The target is ferrous iron transport protein A from Prosthecochloris, or possibly one domain of it: MKLLSTLCNGETGIISQFIPPHKPIQAYGKQARARHRLTAQRMRENGFTEGEKITMLQNEGAGPLVIRINTRQTVLVRSVAEQIVVQSPDKTGNRR

The starting design is a 77-residue minibinder: SQRIKVIFEDPKTGDIVFMEITPISKDKNGKPLFRLRIDGFDDNDIKIYELELNEEEFKKKFPKEMKEVLKILKKLQ

Folding the sequences together gives this model.
């Protein structure tokens, strides 16, 4: 498993999951869980769904990243890319 | 006009913020003017903000790391 932030320029990854940020979200039990679920839902609505392909366009090791997802370029602040787990291109696409 | 998505983390709340930036004409001083559509988070609801900012106003309003985002946006145009 590897984070989206570790892809090199030109490398492609397949979104497999999202992980929570390392710093705590405002922690009021039910409200905090609702915000986390709403954030994941909004990521999916913006094209960041499990199984979706991302191509790294610009990663200098520091600072924001540029990716291509769904044929569109998106700029990510690095802390966001550290919350997205990717896998190598899925070979099961050839067998499904 | 081409819209560029920018996704960042609000440093105060930790929420993920989704922004769409559309470059528009230059302001009266010849500086680039951008239209921003920002999907924020207010309690359990998404709250949408629309702003028009020049480069100077953008740098003042958003976190320090967003200055590097502006450099990237200029290159992508």
């Amino acid at each position: 498993m590897k984070l989206l932030s570790t892809l090199c320029n030109g490398e492609t990854g397949i979104i497999s999951q999202f992980i929570p940020p390392h710093k705590p979200i405002q922690a009021y039990g039910k409200q905090a869980r609702a915000r986390h679920r709403l954030t994941a839902q909004r990521m999916r609505e913006n094209g960041f769904t499990e199984g979706e392909k991302i191509t790294m366009l610009q990663n200098e090791g520091a600072g924001p990243l540029v990716i291509r997802i769904n044929t569109r370029q998106t700029v990510l602040v690095r802390s966001v890319a550290e919350q997205i787990v990717v896998q190598s291109p899925d070979k099961t696409g050839n067998r499904r | 006009s081409q819209r560029i998505k920018v996704i960042f983390e609000d440093p105060k709340t930790g929420d993920i913020v989704f922004m769409e930036i559309t470059p528009i004409s230059k302001d009266k001083n010849g500086k680039p003017l951008f239209r921003l559509r920002i999907d924020g988070f207010d309690d359990n609801d998404i709250k949408i903000y629309e702003l028009e900012l020049n480069e100077e106003e953008f740098k003042k309003k958003f976190p320090k790391e967003m200055k590097e985002v502006l450099k990237i946006l200029k290159k992508l145009q």

Every structure and outcome here is computed; no affinity has been measured.

The binder's first strand pairs with the target's strand at V75 and the adjoining V77, placing binder I7 among target F48, T74, L76 and V80. Binder I16, F18, F41 and I46 cover the target helix spanning R35 to N46, while the binder's second helix rests around target P64. Each variant mutates the template, the best design so far.

Problem: What does K5G do in the binder's first strand?

Solution: Predicted affinity hardly changes, and the template stays. Lysine hydrogen-bonds to target N46 and leans on T74, but sits near the like charge of R72. Glycine gives up all of this, keeps the backbone bond to target V75 and adds one to Q73. These changes may offset each other.

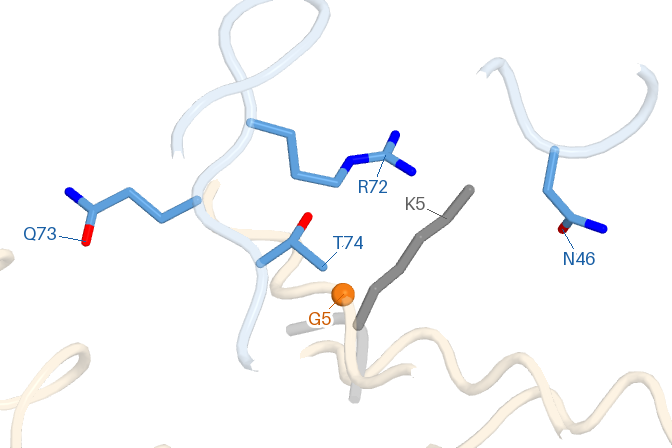
K5G beside target N46, R72, Q73 and T74, with the old side chain gray, the new one orange and target residues blue. Here and below, any dashes link polar atoms that lie close in one sampled model; the description keeps to bonds found in a majority of the models.

Problem: How does I7E fare, further along that strand?

Solution: It is predicted to be severely damaging, and the model finds no reliable placement. Isoleucine nestles among target F48, L76 and V80, so glutamate probably pays heavily for bringing a charge into a greasy pocket.

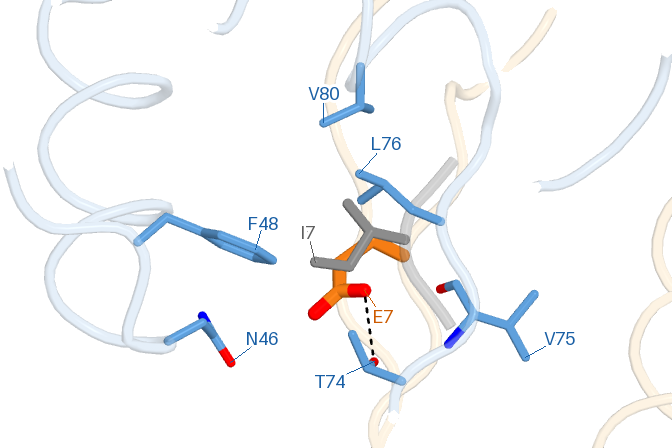
I7E among target F48, T74, L76 and V80.

Problem: What follows from G40S in the third strand?

Solution: The modelled interface is about as good as before, so the template stands. Glycine grazes target R42, while serine makes no lasting contact. Binder D39 loses its backbone-mediated bond to R42 at little apparent cost.

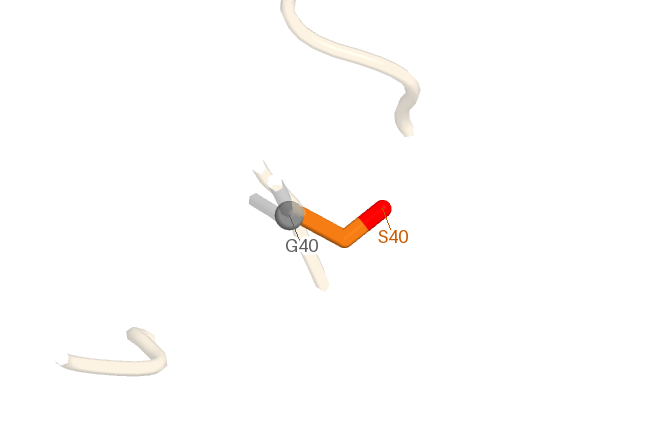
G40S, with no target residue near enough to draw.

Problem: What happens when V6F in the first strand joins D43E in a loop?

Solution: The variant is far less likely to bind, by the model, and has no dependable pose. Binder V6 only brushes target V75, and D43 has no regular partner. A bulky ring might disturb the pairing strand, but neither mutation is tested alone.

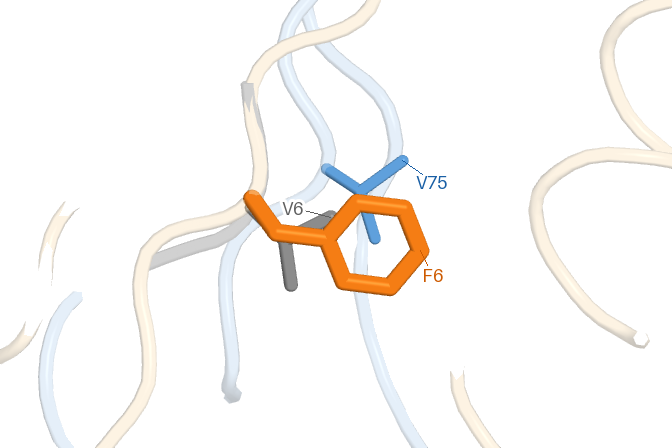
V6F near target V75.

Problem: What is the effect of D10R in the first strand?

Solution: It is expected to reduce affinity. Aspartate just reaches target K23, whereas arginine holds no steady contact. Reversing the charge near a lysine may be unfavorable, though so faint a contact is thin evidence.

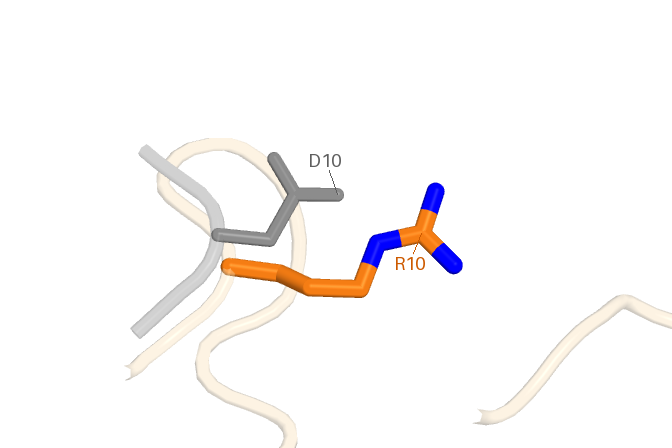
D10R, with no target residue within drawing range.

Problem: And I4A, early in the same strand?

Solution: The modelled interface deteriorates. A glancing contact with target V75 gives way to one with Q73, and binder R3 now lies near target R72. Repulsion between these arginines, or lost support for the strand, could be responsible.

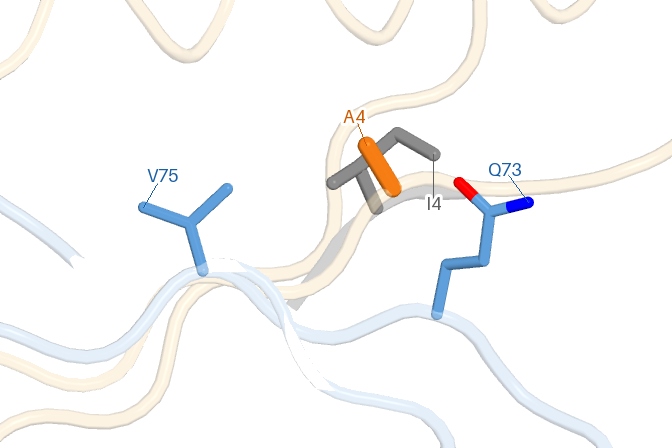
I4A beside target Q73 and V75.

Problem: How does E9Q/I46V/E68Y, spanning two strands and the second helix, compare?

Solution: It is predicted to bind worse. Glutamine keeps the hydrogen bond to target S79 and adds Q83, valine reaches L38 as well as R42, and tyrosine stays against P64. However, binder V69 loses target P64 and V75, and binder D39 trades its backbone-mediated bond to R42 for packing. These losses may outweigh the gains; no single mutation can be blamed.

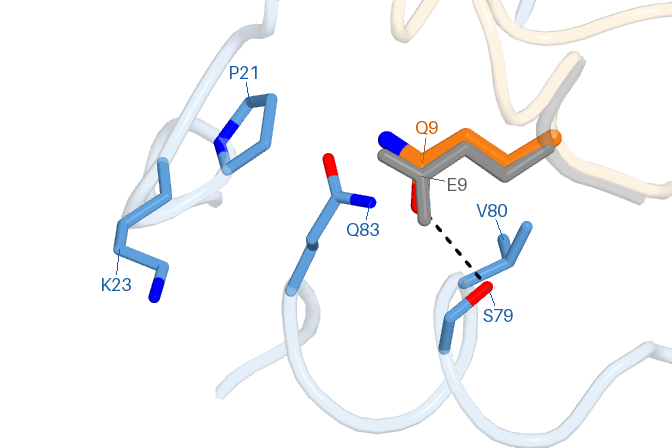
E9Q with target S79, V80 and Q83.

Problem: What does I7L/F18M do across the first two strands?

Solution: The pair is predicted to be tolerated, without displacing the template. Leucine keeps target F48, L76 and the backbone pairing, exchanging T74 and V80 for N46. Methionine retains N46 but loses R42 and M43, the latter now covered by binder I16. Preserving nonpolar character may be what matters.

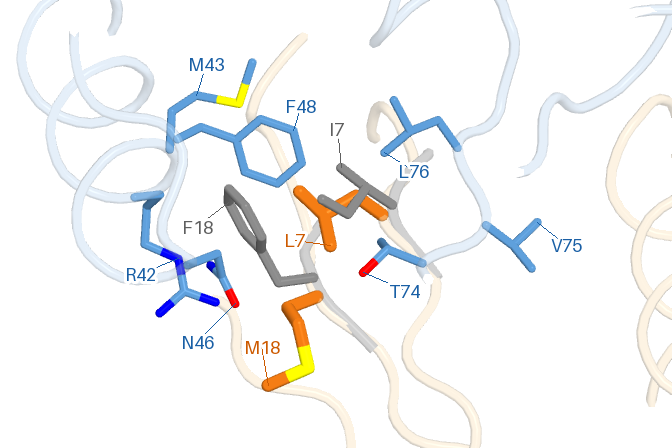
I7L/F18M with target R42, M43, N46, F48 and L76.

Problem: What comes of E9P in the first strand?

Solution: It is expected to enhance affinity and becomes the template. Glutamate's hydrogen bond to target S79 is replaced by proline resting against V77. The ring may suit this nonpolar spot and also stiffen the backbone.

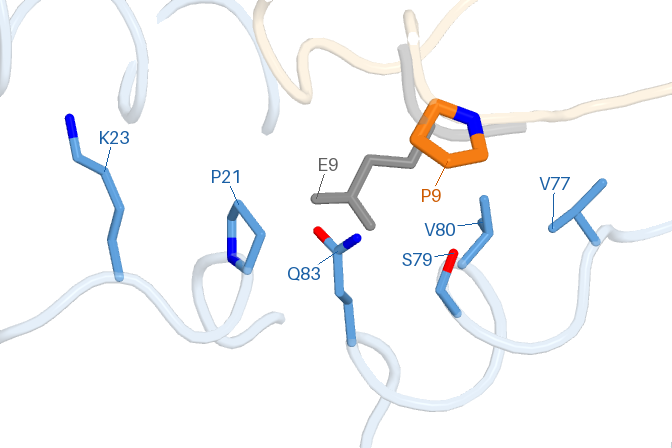
E9P with target V77, S79 and V80.

Problem: How does I7V/D39E, in the first and third strands, perform?

Solution: The modelled interface improves, and both mutations are carried forward. Valine loses target T74 but still sits among F48, L76 and V80. Glutamate keeps aspartate's salt bridge and backbone-mediated bond to target R42 and adds a hydrogen bond to N46, plausibly through its longer reach. Binder F18 also gains target F48, while I16 leaves T39. The credit cannot be divided.

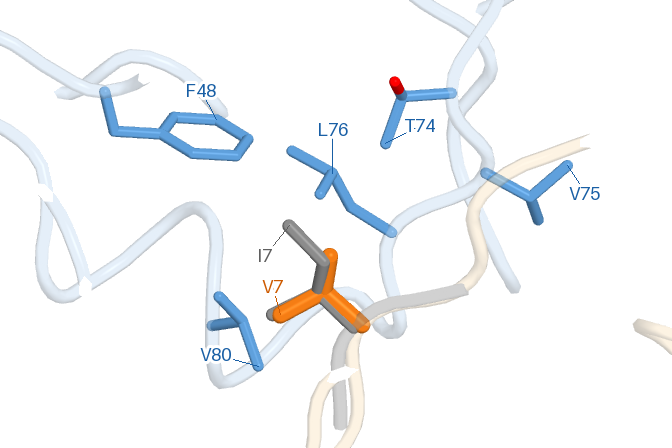
I7V among target F48, T74, L76 and V80.

Problem: What about R3I/K5G/F41L, in the opening loop and the first and third strands?

Solution: This variant is predicted to bind better and takes over as template. Isoleucine lies against target R72, which arginine scarcely met, and binder E20 gains a salt bridge to R72. Glycine again trades side-chain contacts for a backbone bond to target Q73. Leucine keeps L38 and R42 but loses R35. Clearing positive charge from around R72 may help, although K5G alone was neutral earlier.

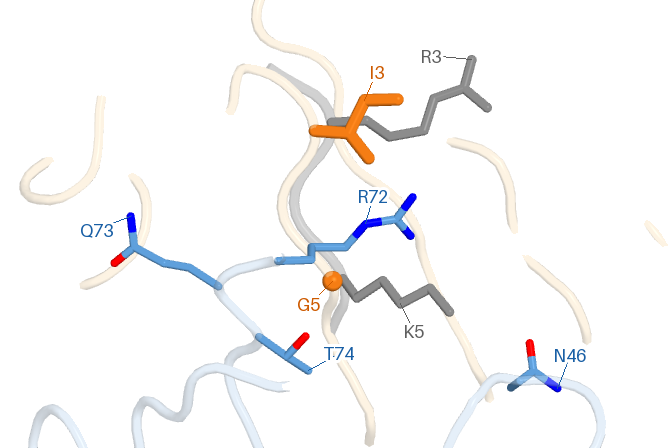
K5G and R3I with target N46, R72, Q73 and T74.

Problem: What does K31N do in the third strand?

Solution: Expected affinity is essentially unchanged, and the mutation is not kept. Neither side chain engages the target steadily, which probably explains the indifference.

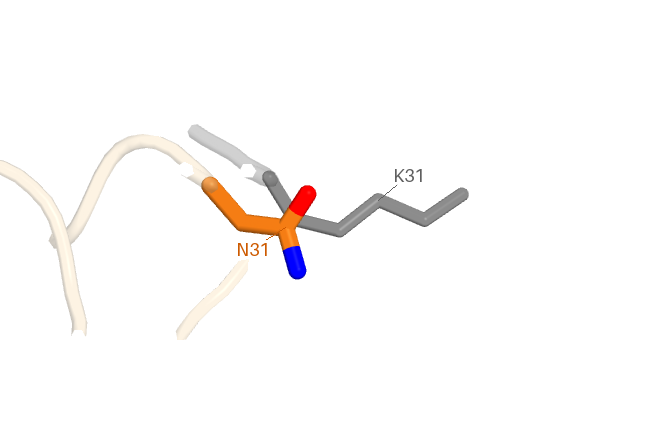
K31N, with no target residue close enough to show.

Problem: What is the result of L73V in the second helix?

Solution: It is predicted to be advantageous and joins the template. Both side chains merely skim target V75. Elsewhere, binder I4 and L76 gain contact with target Q73, while binder I72 loses target V66. The smaller residue may let the helix settle differently, an indirect benefit.

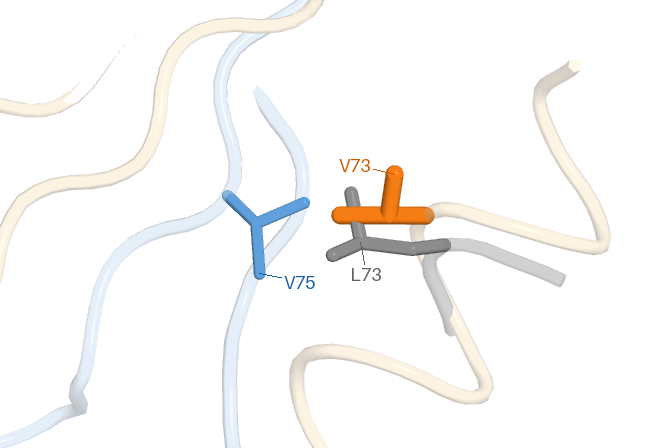
L73V near target V75.

Problem: How does V17Y/V69Y/K75Q, in the second strand and second helix, fare?

Solution: It is expected to reduce affinity sharply, leaving no trustworthy pose. In the template, binder V69 fits against target P64 and V75, V17 grazes target R42, and K75 has no steady partner. The tyrosines may crowd the interface or the binder's core, but the cause is not isolated.

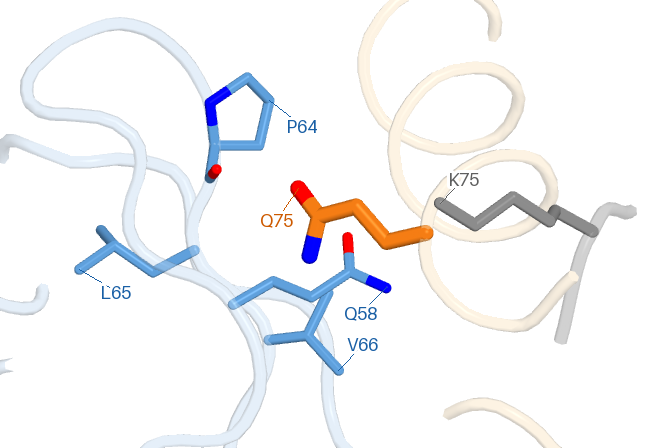
K75Q, laid onto the template's pose, with target Q58, P64, L65 and V66.

Problem: What does V6A/D15N change in the first two strands?

Solution: Predicted binding stays about level, and the template is retained. Alanine, like valine, only brushes target T74 and V75. Asparagine turns the salt bridge with target R35 into a hydrogen bond, suggesting that this charge pair is dispensable here.

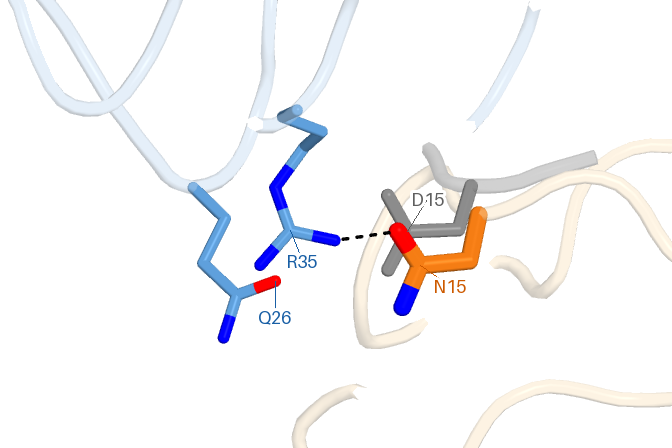
D15N with target Q26 and R35.

Problem: What happens with F8I in the first strand?

Solution: The variant is less likely to bind, by the model. Both side chains touch target V77, but binder I4 loses target Q73. The aromatic ring may help position the strand; the local contacts do not explain the drop.

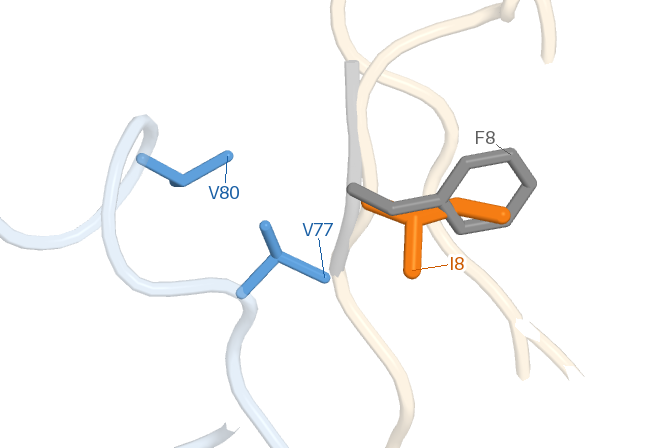
F8I beside target V77 and V80.

The best design carries R3I/K5G/I7V/E9P/D39E/F41L/L73V. It has a confidently modelled interface and is predicted to bind far better than the start: SQIIGVVFPDPKTGDIVFMEITPISKDKNGKPLFRLRIEGLDDNDIKIYELELNEEEFKKKFPKEMKEVLKIVKKLQ

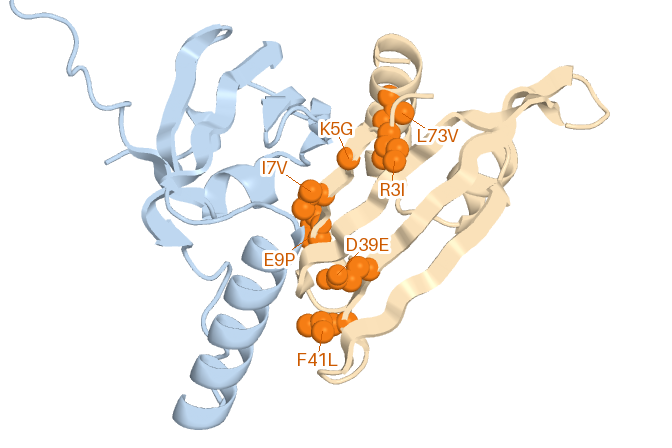
The final complex, with the target pale blue, the binder pale orange and side chains that differ from the start as orange spheres.

The predictions favor a binder strand paired with target Q73, V75 and V77. Along it, they favor an aliphatic residue at position 7 for the target's F48/L76/V80 pocket, phenylalanine at 8 and proline at 9 against V77, and isoleucine over alanine at 4. On the target helix, the best model uses nonpolar binder residues at 18, 41 and 46, with glutamate at 39 engaging R42 and N46. Target R72 is met by binder I3 and E20, and the second helix does well with valines at 69 and 73 near target V75.

The predictions argue against a charge at binder position 7, arginine at 10 and, more tentatively, positive charge near target R72. Aromatic replacements at 6, 17 and 69 also call for caution, though they appear only in combination with other mutations.